Designing a minibinder against GMP synthase

A phenylalanine on a strand of the target sits at the heart of this site, touched by both a helix and a strand of the binder. The target is the glutamine-hydrolyzing GMP synthase from Pseudomonadota, possibly a single domain of it.

Target sequence: MTGSWAMVTDRLAWSEKTAAWIRSAMAVEMPLFGICYGHQLMADALGGEVAYHPAGRETGCKAITLSAAGRTDPLLSDRPAHFPAHLSHLQTVVRLPPDATVLAASAHDPHQIVRYTRHALSTQFHPEFTPEIARSLIHYRDEVLRREGIDPRQLLDQVEACPVAAEY

Starting minibinder, 78 residues: MSEEELFERLARTMLRTILKLAKKIVKSTDGSKSPKFAIIVDNGPFEFLLPASGDEFDGKTEDEWVEAWRRIHRELLQ

In silico complex, binder last:
Amino acid sequence: MTGSWAMVTDRLAWSEKTAAWIRSAMAVEMPLFGICYGHQLMADALGGEVAYHPAGRETGCKAITLSAAGRTDPLLSDRPAHFPAHLSHLQTVVRLPPDATVLAASAHDPHQIVRYTRHALSTQFHPEFTPEIARSLIHYRDEVLRREGIDPRQLLDQVEACPVAAEY
Amino acid sequence: MSEEELFERLARTMLRTILKLAKKIVKSTDGSKSPKFAIIVDNGPFEFLLPASGDEFDGKTEDEWVEAWRRIHRELLQ
């Protein structure tokens, strides 16, 4: 096993089986929502491309800005156009599937919310994270973050006041 | 509180938040005829992949979902 940090580009058997399942679910218009790894896997399954972000890991509490399409999207239109969100990812969607629409971005990642169909969308950020969850992840990854030159103490300060994006 | 108890509380909080989001997504989906939905989650300490078949949301209460996901979470951290 490649460890607890599976990457879409590792092409693990369960990941490829799930990608095939995503394509089948899309064909029958099942509502689908991908979060972080799921965002990347959905984009990959539908014809996009995932790679390591050239600027490295995006982590902590970062600003998300809705695009014009995001501000009129049925799920997002009554939400703030700018909001903070919890992030933790090394890879990014570097090329979208055909016909996908970008609904939001951060300074680091132009594809923070992507809509694929009326029934399917994904986010790179974690709308389900609370500050407590984000702190636990930072502690769990302390050694890895330090090796990447990221000070975990600075991240802990950032996430303490970061709201739960799913509650917007 | 023990480490295991803290972990379970955090995992349950995350799953509840995901389920609330799922309800919003399903409500916003106009014209869908599918009786099921799927949320595909991340890898890491709290990461889950919901069942690939997309088959069992409609057969579970919220508490049954939380218990199932807690077992998956526990296995991933072992």
């Amino acid at each position: 096993m490649t460890g607890s940090w599976a990457m879409v580009t590792d092409r693990l058997a369960w990941s490829e089986k799930t990608a095939a399942w995503i394509r089948s679910a899309m064909a029958v218009e099942m509502p689908l929502f991908g979060i972080c790894y799921g965002h990347q896997l959905m984009a990959d399954a539908l014809g996009g491309e995932v790679a390591y972000h050239p600027a490295g890991r995006e982590t902590g509490c970062k600003a998300i800005t809705l695009s014009a399409a995001g501000r009129t999207d049925p799920l997002l239109s009554d939400r703030p156009a700018h909001f903070p969100a919890h992030l933790s990812h090394l890879q990014t969607v570097v090329r979208l599937p055909p016909d996908a629409t970008v609904l939001a971005a951060s300074a680091h990642d132009p594809h923070q919310i992507v809509r694929y169909t009326r029934h399917a969308l994904s986010t790179q950020f974690h709308p389900e994270f609370t500050p407590e969850i984000a702190r636990s992840l930072i502690h769990y990854r302390d050694e890895v973050l330090r090796r990447e030159g990221i000070d975990p103490r600075q991240l802990l300060d950032q996430v303490e006041a970061c709201p739960v994006a799913a509650e917007y | 509180m023990s480490e295991e108890e803290l972990f379970e509380r955090l995992a349950r909080t995350m799953l509840r938040t995901i389920l609330k989001l799922a309800k919003k997504i399903v409500k916003s989906t106009d014209g869908s005829k599918s009786p099921k939905f799927a949320i595909i989650v991340d890898n890491g300490p709290f990461e889950f992949l919901l069942p690939a078949s997309g088959d069992e949301f409609d057969g579970k209460t919220e508490d049954e979902w939380v218990e199932a996901w807690r077992r998956i979470h526990r296995e991933l951290l072992q």

All structures and binding effects here are predictions, and experiments might show something different.

At the start, binder strand 1 pairs through its backbone with target P31, F33 and I35. Binder helix 1 runs alongside, placing L21 and I25 against target F33, while its earlier turns cover an acidic patch around target E128 and E132.

1. A52I+S53Y is expected to leave the complex about as stable as before. Both positions lie in a binder loop, and neither holds a contact with the target before or after, so the added bulk apparently finds no partner. A few contacts fade elsewhere, and the starting design remains the running best.

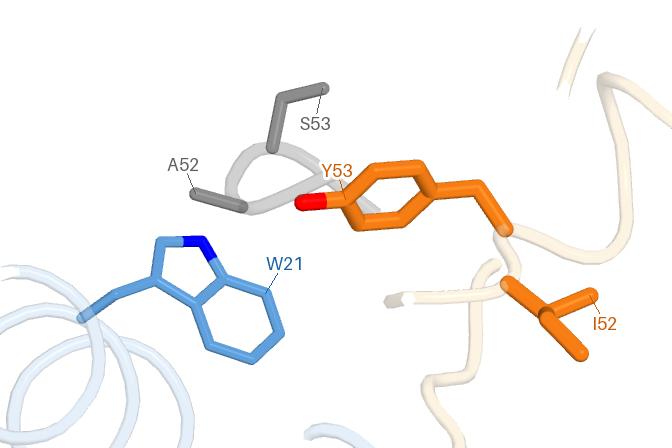
A52I+S53Y near target W21, with the old binder overlaid on the new pose, old side chains gray, new ones orange and target residues blue. Dashes in these pictures mark polar contacts in a single prediction; the text counts only contacts that most of the models share.

2. I40Y+N43H leaves the design an equally good binder in the prediction. On strand 1, I40 pairs with the target backbone and nestles against target I22, G38 and M42. Y40 instead meets target W14 and Y37 in a shifted pose, while H43, in the following loop, reaches target F129 and L137. Gains and losses seem to cancel, and the pair is dropped.

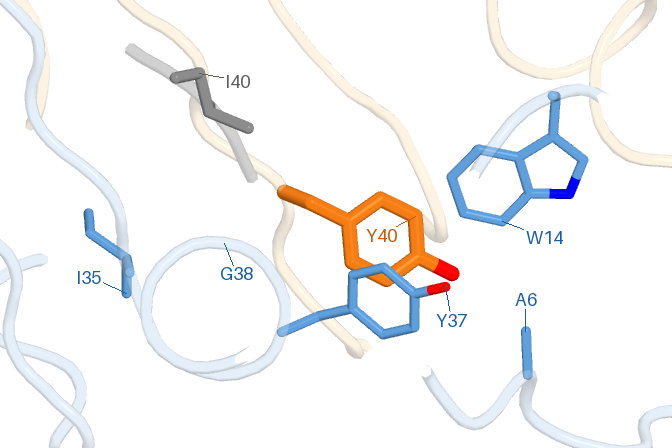
I40Y with target W14, I35, Y37 and G38, the old binder overlaid on the new pose.

3. The complex bearing R9K is likely no different in stability from the running best. Lysine preserves the salt bridge from helix 1 to target E132, so either positive side chain appears to serve. R9 stays.

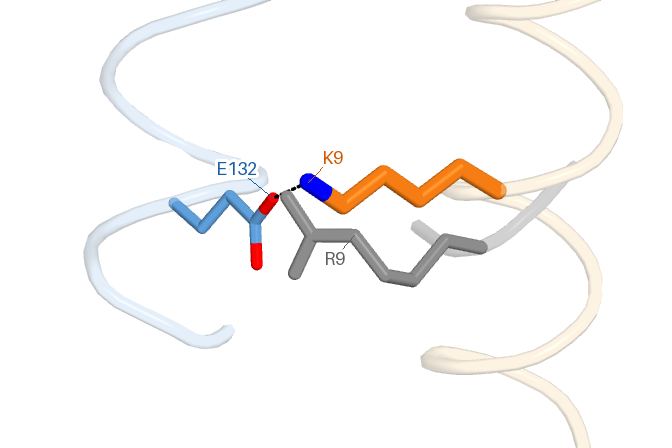
R9K beside target E132.

4. Introduced into this binder, I18M+F46I is predicted to be neutral for binding. Methionine on helix 1 rests against target E128 as isoleucine does, and position 46 on strand 2 has no lasting target contact either way. These hydrophobic swaps are not kept.

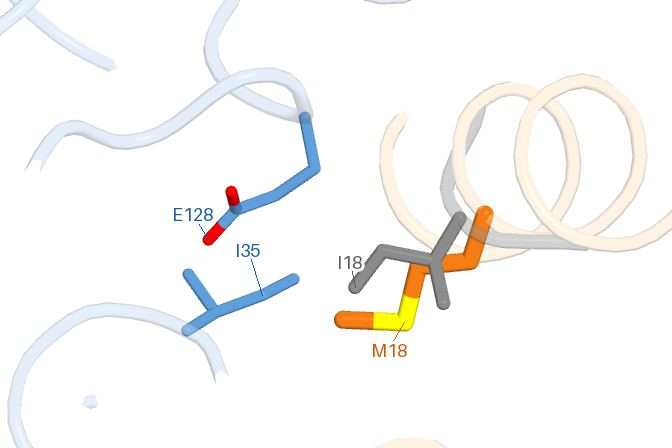
I18M with target I35 and E128.

5. I39F+D42H against the running best is a tie in computed binding. On strand 1, F39 covers the same target F33 and I35 as isoleucine. In the loop, D42 only grazes target Y37, whereas histidine lies against target W5 and Y37. Binder S32 and S34 lose contacts, perhaps offsetting that gain, and neither substitution is retained.

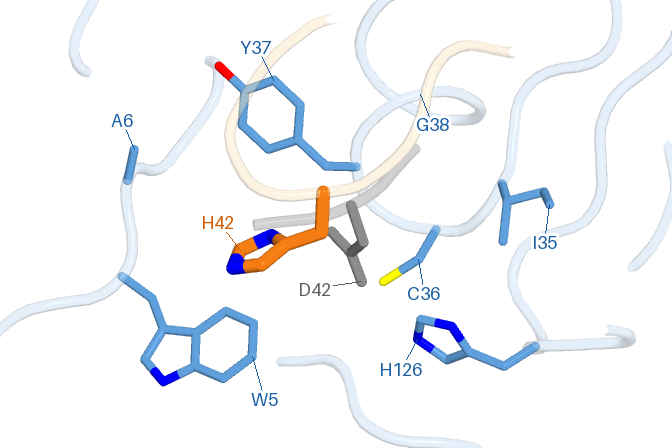
D42H among target W5, I35, Y37, G38 and H126.

6. L21N is expected to weaken the complex. The leucine on helix 1 sits against target F33 and P127; with asparagine, the binder cannot be placed reliably, so there are no new contacts to read. A small polar amide is presumably a poor match for those nonpolar rings. L21 stays.

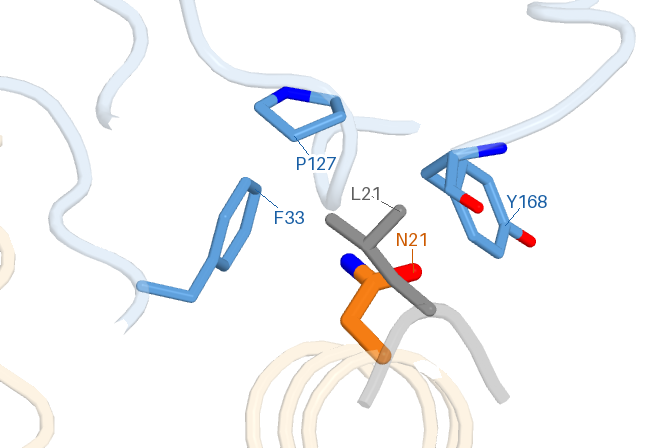
L21N with target F33, P127 and Y168.

7. L10E+F37W leaves predicted binding about as strong. Like leucine, E10 on helix 1 touches target I133, and it adds a hydrogen bond to target T130. However, it brings negative charge close to target E132, whose salt bridge with binder R9 disappears. On strand 1, W37 simply inherits the contact with target P31. The pair is set aside.

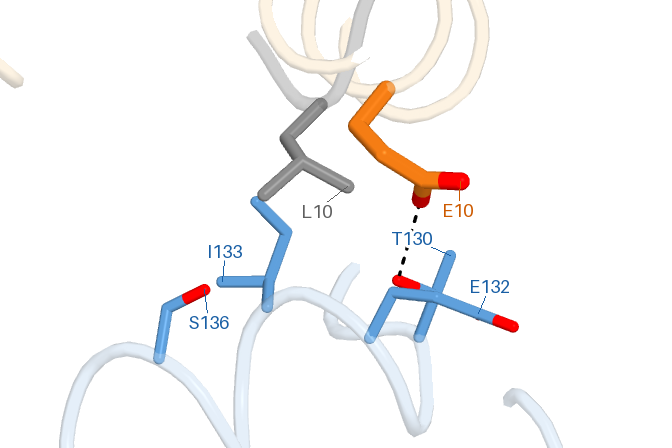
L10E with target T130, E132, I133 and S136.

8. The complex bearing S32T+I40R is likely about as tight as the running best. Loop residue 32 lets go of target E29 and P31, while R40 gives up the isoleucine's packing and backbone pairing and only brushes the target. The pose moves, bringing binder E3 against target Y140. The contacts do not explain why such losses cost so little, and neither substitution is kept.

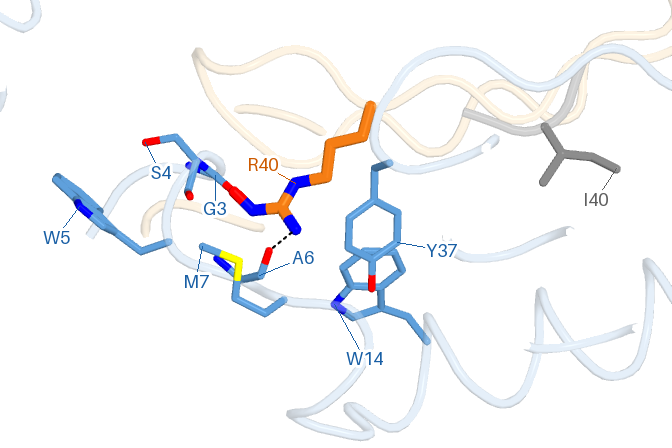
I40R with target W5, M7, W14 and Y37, the old binder overlaid on the new pose.

9. Introduced on strand 1, A38Y is a neutral change for modelled binding. The backbone pairing survives, and the ring extends alanine's contact with target W21 to M30 and L32. Binder S34 loses target M30 and binder S32 loses its hydrogen bond, so this may be merely an exchange. A38 stays.

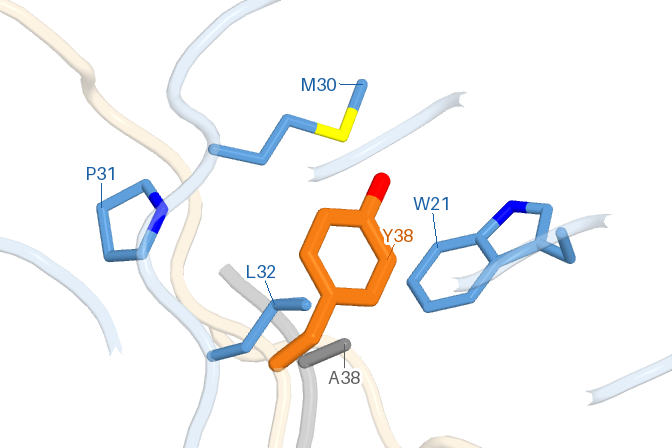
A38Y with target W21, M30, P31 and L32.

10. S32W+N43D against the running best comes out even in predicted binding. Both are loop positions. Tryptophan keeps target P31 and trades serine's hydrogen bond to the target E29 backbone for contact with target H119. D43 loses only asparagine's faint touch on target W5. The pair goes no further.

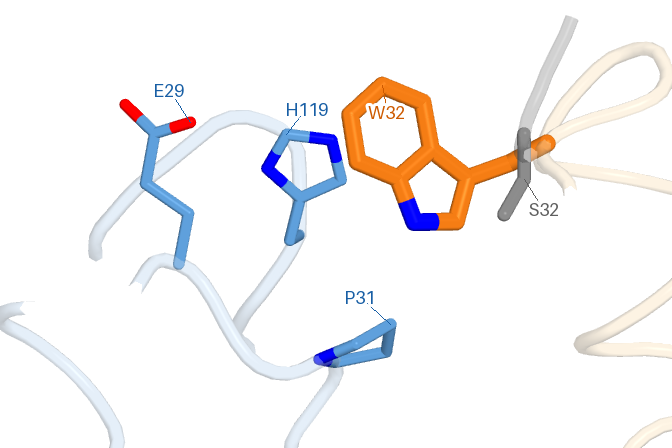
S32W with target E29, P31 and H119, the old binder overlaid on the new pose.

11. A38V+N43D is expected to leave the strength of the complex essentially unchanged. Strand 1 slips in register: V38 pairs with target F33 and I35, and binder K36 takes over alanine's pairing with target P31 and F33. Position 43 remains marginal. Backbone hydrogen bonds need no particular side chain, which may explain the tolerance. Neither substitution is adopted.

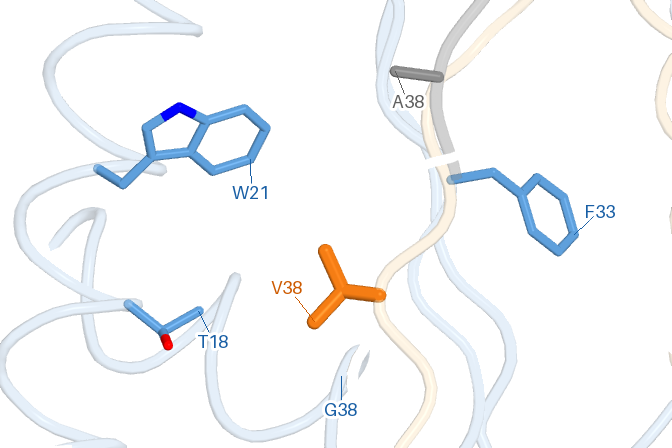
A38V with target T18, W21, F33 and G38, the old binder overlaid on the new pose.

12. S28K+A52V leaves the design a comparable binder, as modelled. Late in helix 1, lysine keeps serine's contact with target L75, hydrogen-bonds to its backbone and forms a salt bridge with target D78. Such bridges often gain little when exposed to water, and binder T29 loses target H119. Loop position 52 stays out of contact, and the starting design still stands.

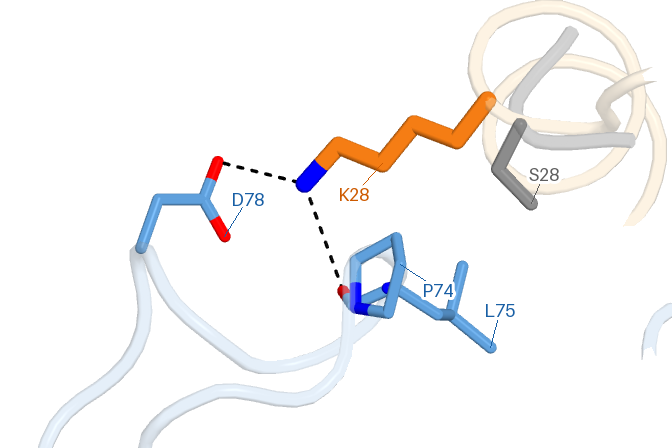
S28K with target P74, L75 and D78.

13. The complex bearing G44E+E75R is likely tighter than the running best. Neither original residue has a settled target contact, and the replacements only skim the surface, E44 on strand 2 at target T18 and R75 on helix 2 at target W14. Elsewhere, binder N43 now lies against target W14 and hydrogen-bonds through its backbone to target T18, while binder L21 reaches target A166. The benefit may therefore be indirect, and it cannot be assigned to either substitution alone. Both enter the running best.

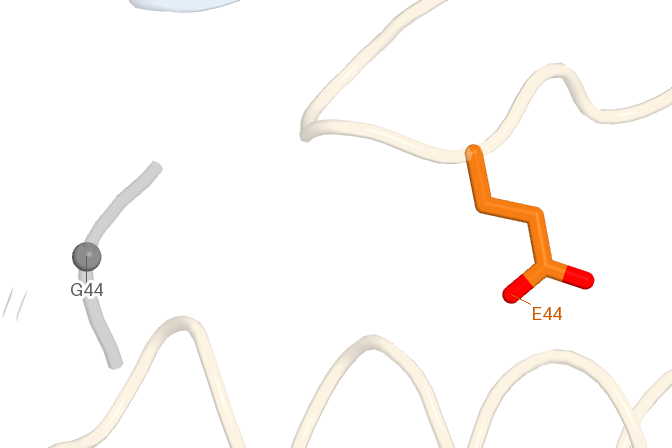
G44E with the old binder overlaid on the new pose and no target residue near enough to draw.

14. Introduced into this new running best, M14R+T17Q is a predicted improvement for binding. On helix 1, arginine keeps methionine's contacts with target E128 and I133 and adds a salt bridge to E128. Threonine touches only E128, whereas the longer glutamine also reaches target T130 and V164 and hydrogen-bonds to target E167. Long side chains with polar tips plausibly suit this acidic surface, although their separate contributions are unknown. Nearby contacts reshuffle, and both substitutions are carried forward.

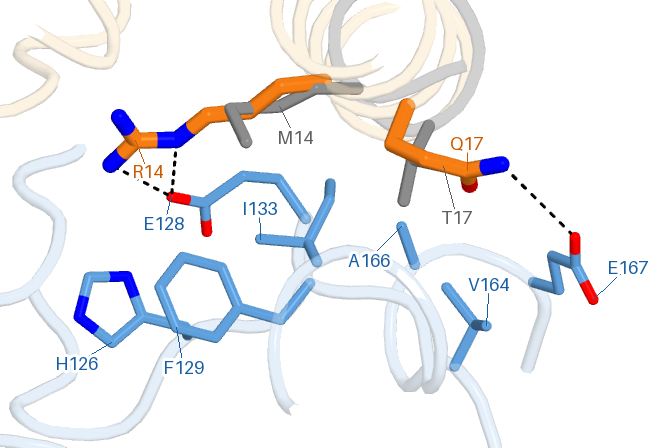
M14R+T17Q with target E128, I133, V164 and E167.

15. L77F against the running best gives the variant a large advantage in predicted binding. Near the end of helix 2, leucine has no stable hold on the target. Phenylalanine settles against target S136, L137 and Y140, and its backbone hydrogen-bonds to Y140. The broader ring probably anchors this end of the binder to the target helix. The substitution is kept.

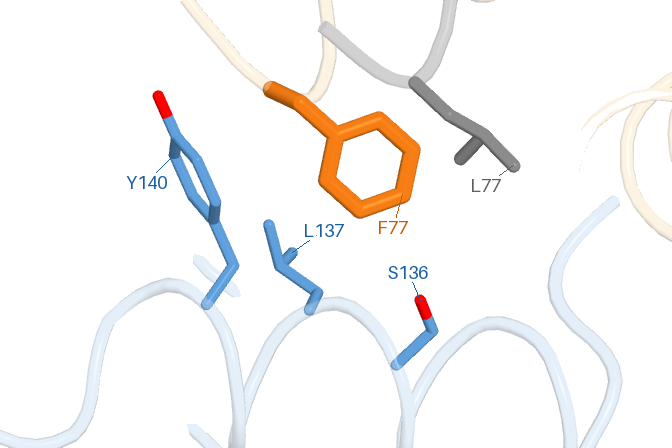
L77F with target S136, L137 and Y140, the old binder overlaid on the new pose.

The best design overall carries M14R+T17Q+G44E+E75R+L77F. It is predicted to bind far better than the start, with a confidently modelled interface.

Final sequence: MSEEELFERLARTRLRQILKLAKKIVKSTDGSKSPKFAIIVDNEPFEFLLPASGDEFDGKTEDEWVEAWRRIHRRLFQ

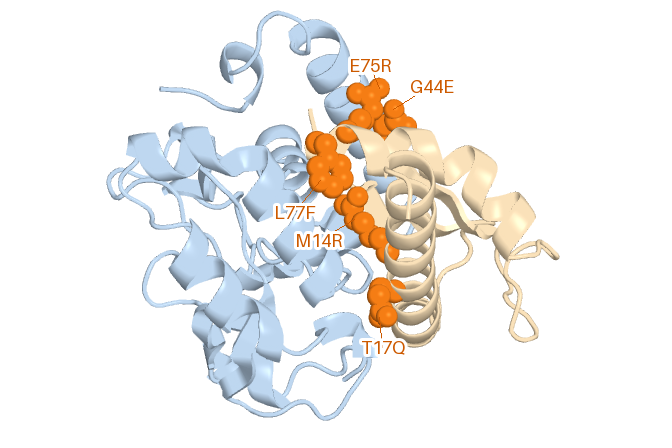
The whole final complex, with the target pale blue, the binder pale orange and side chains that differ from the start as orange spheres.

For this target, the predictions favor a nonpolar center, with binder L21, I25 and I39 around target F33, beside backbone pairing through binder A38 and I40. Toward target E128 and E167, they favor a long positive side chain at binder position 14 together with a long hydrogen-bonding one at 17. An aromatic ring at binder position 77, against target L137 and Y140, brings the clearest gain from a single substitution. Binder E44 and R75 are supported only as a pair, with binder N43 and E44 ending up against target W14.

The change to avoid is a small polar residue in place of binder L21, judging from asparagine. Extra bulk at binder loop positions 52 and 53 offers no predicted gain, nor do the variants with larger side chains along strand 1, some of which simply move the pose.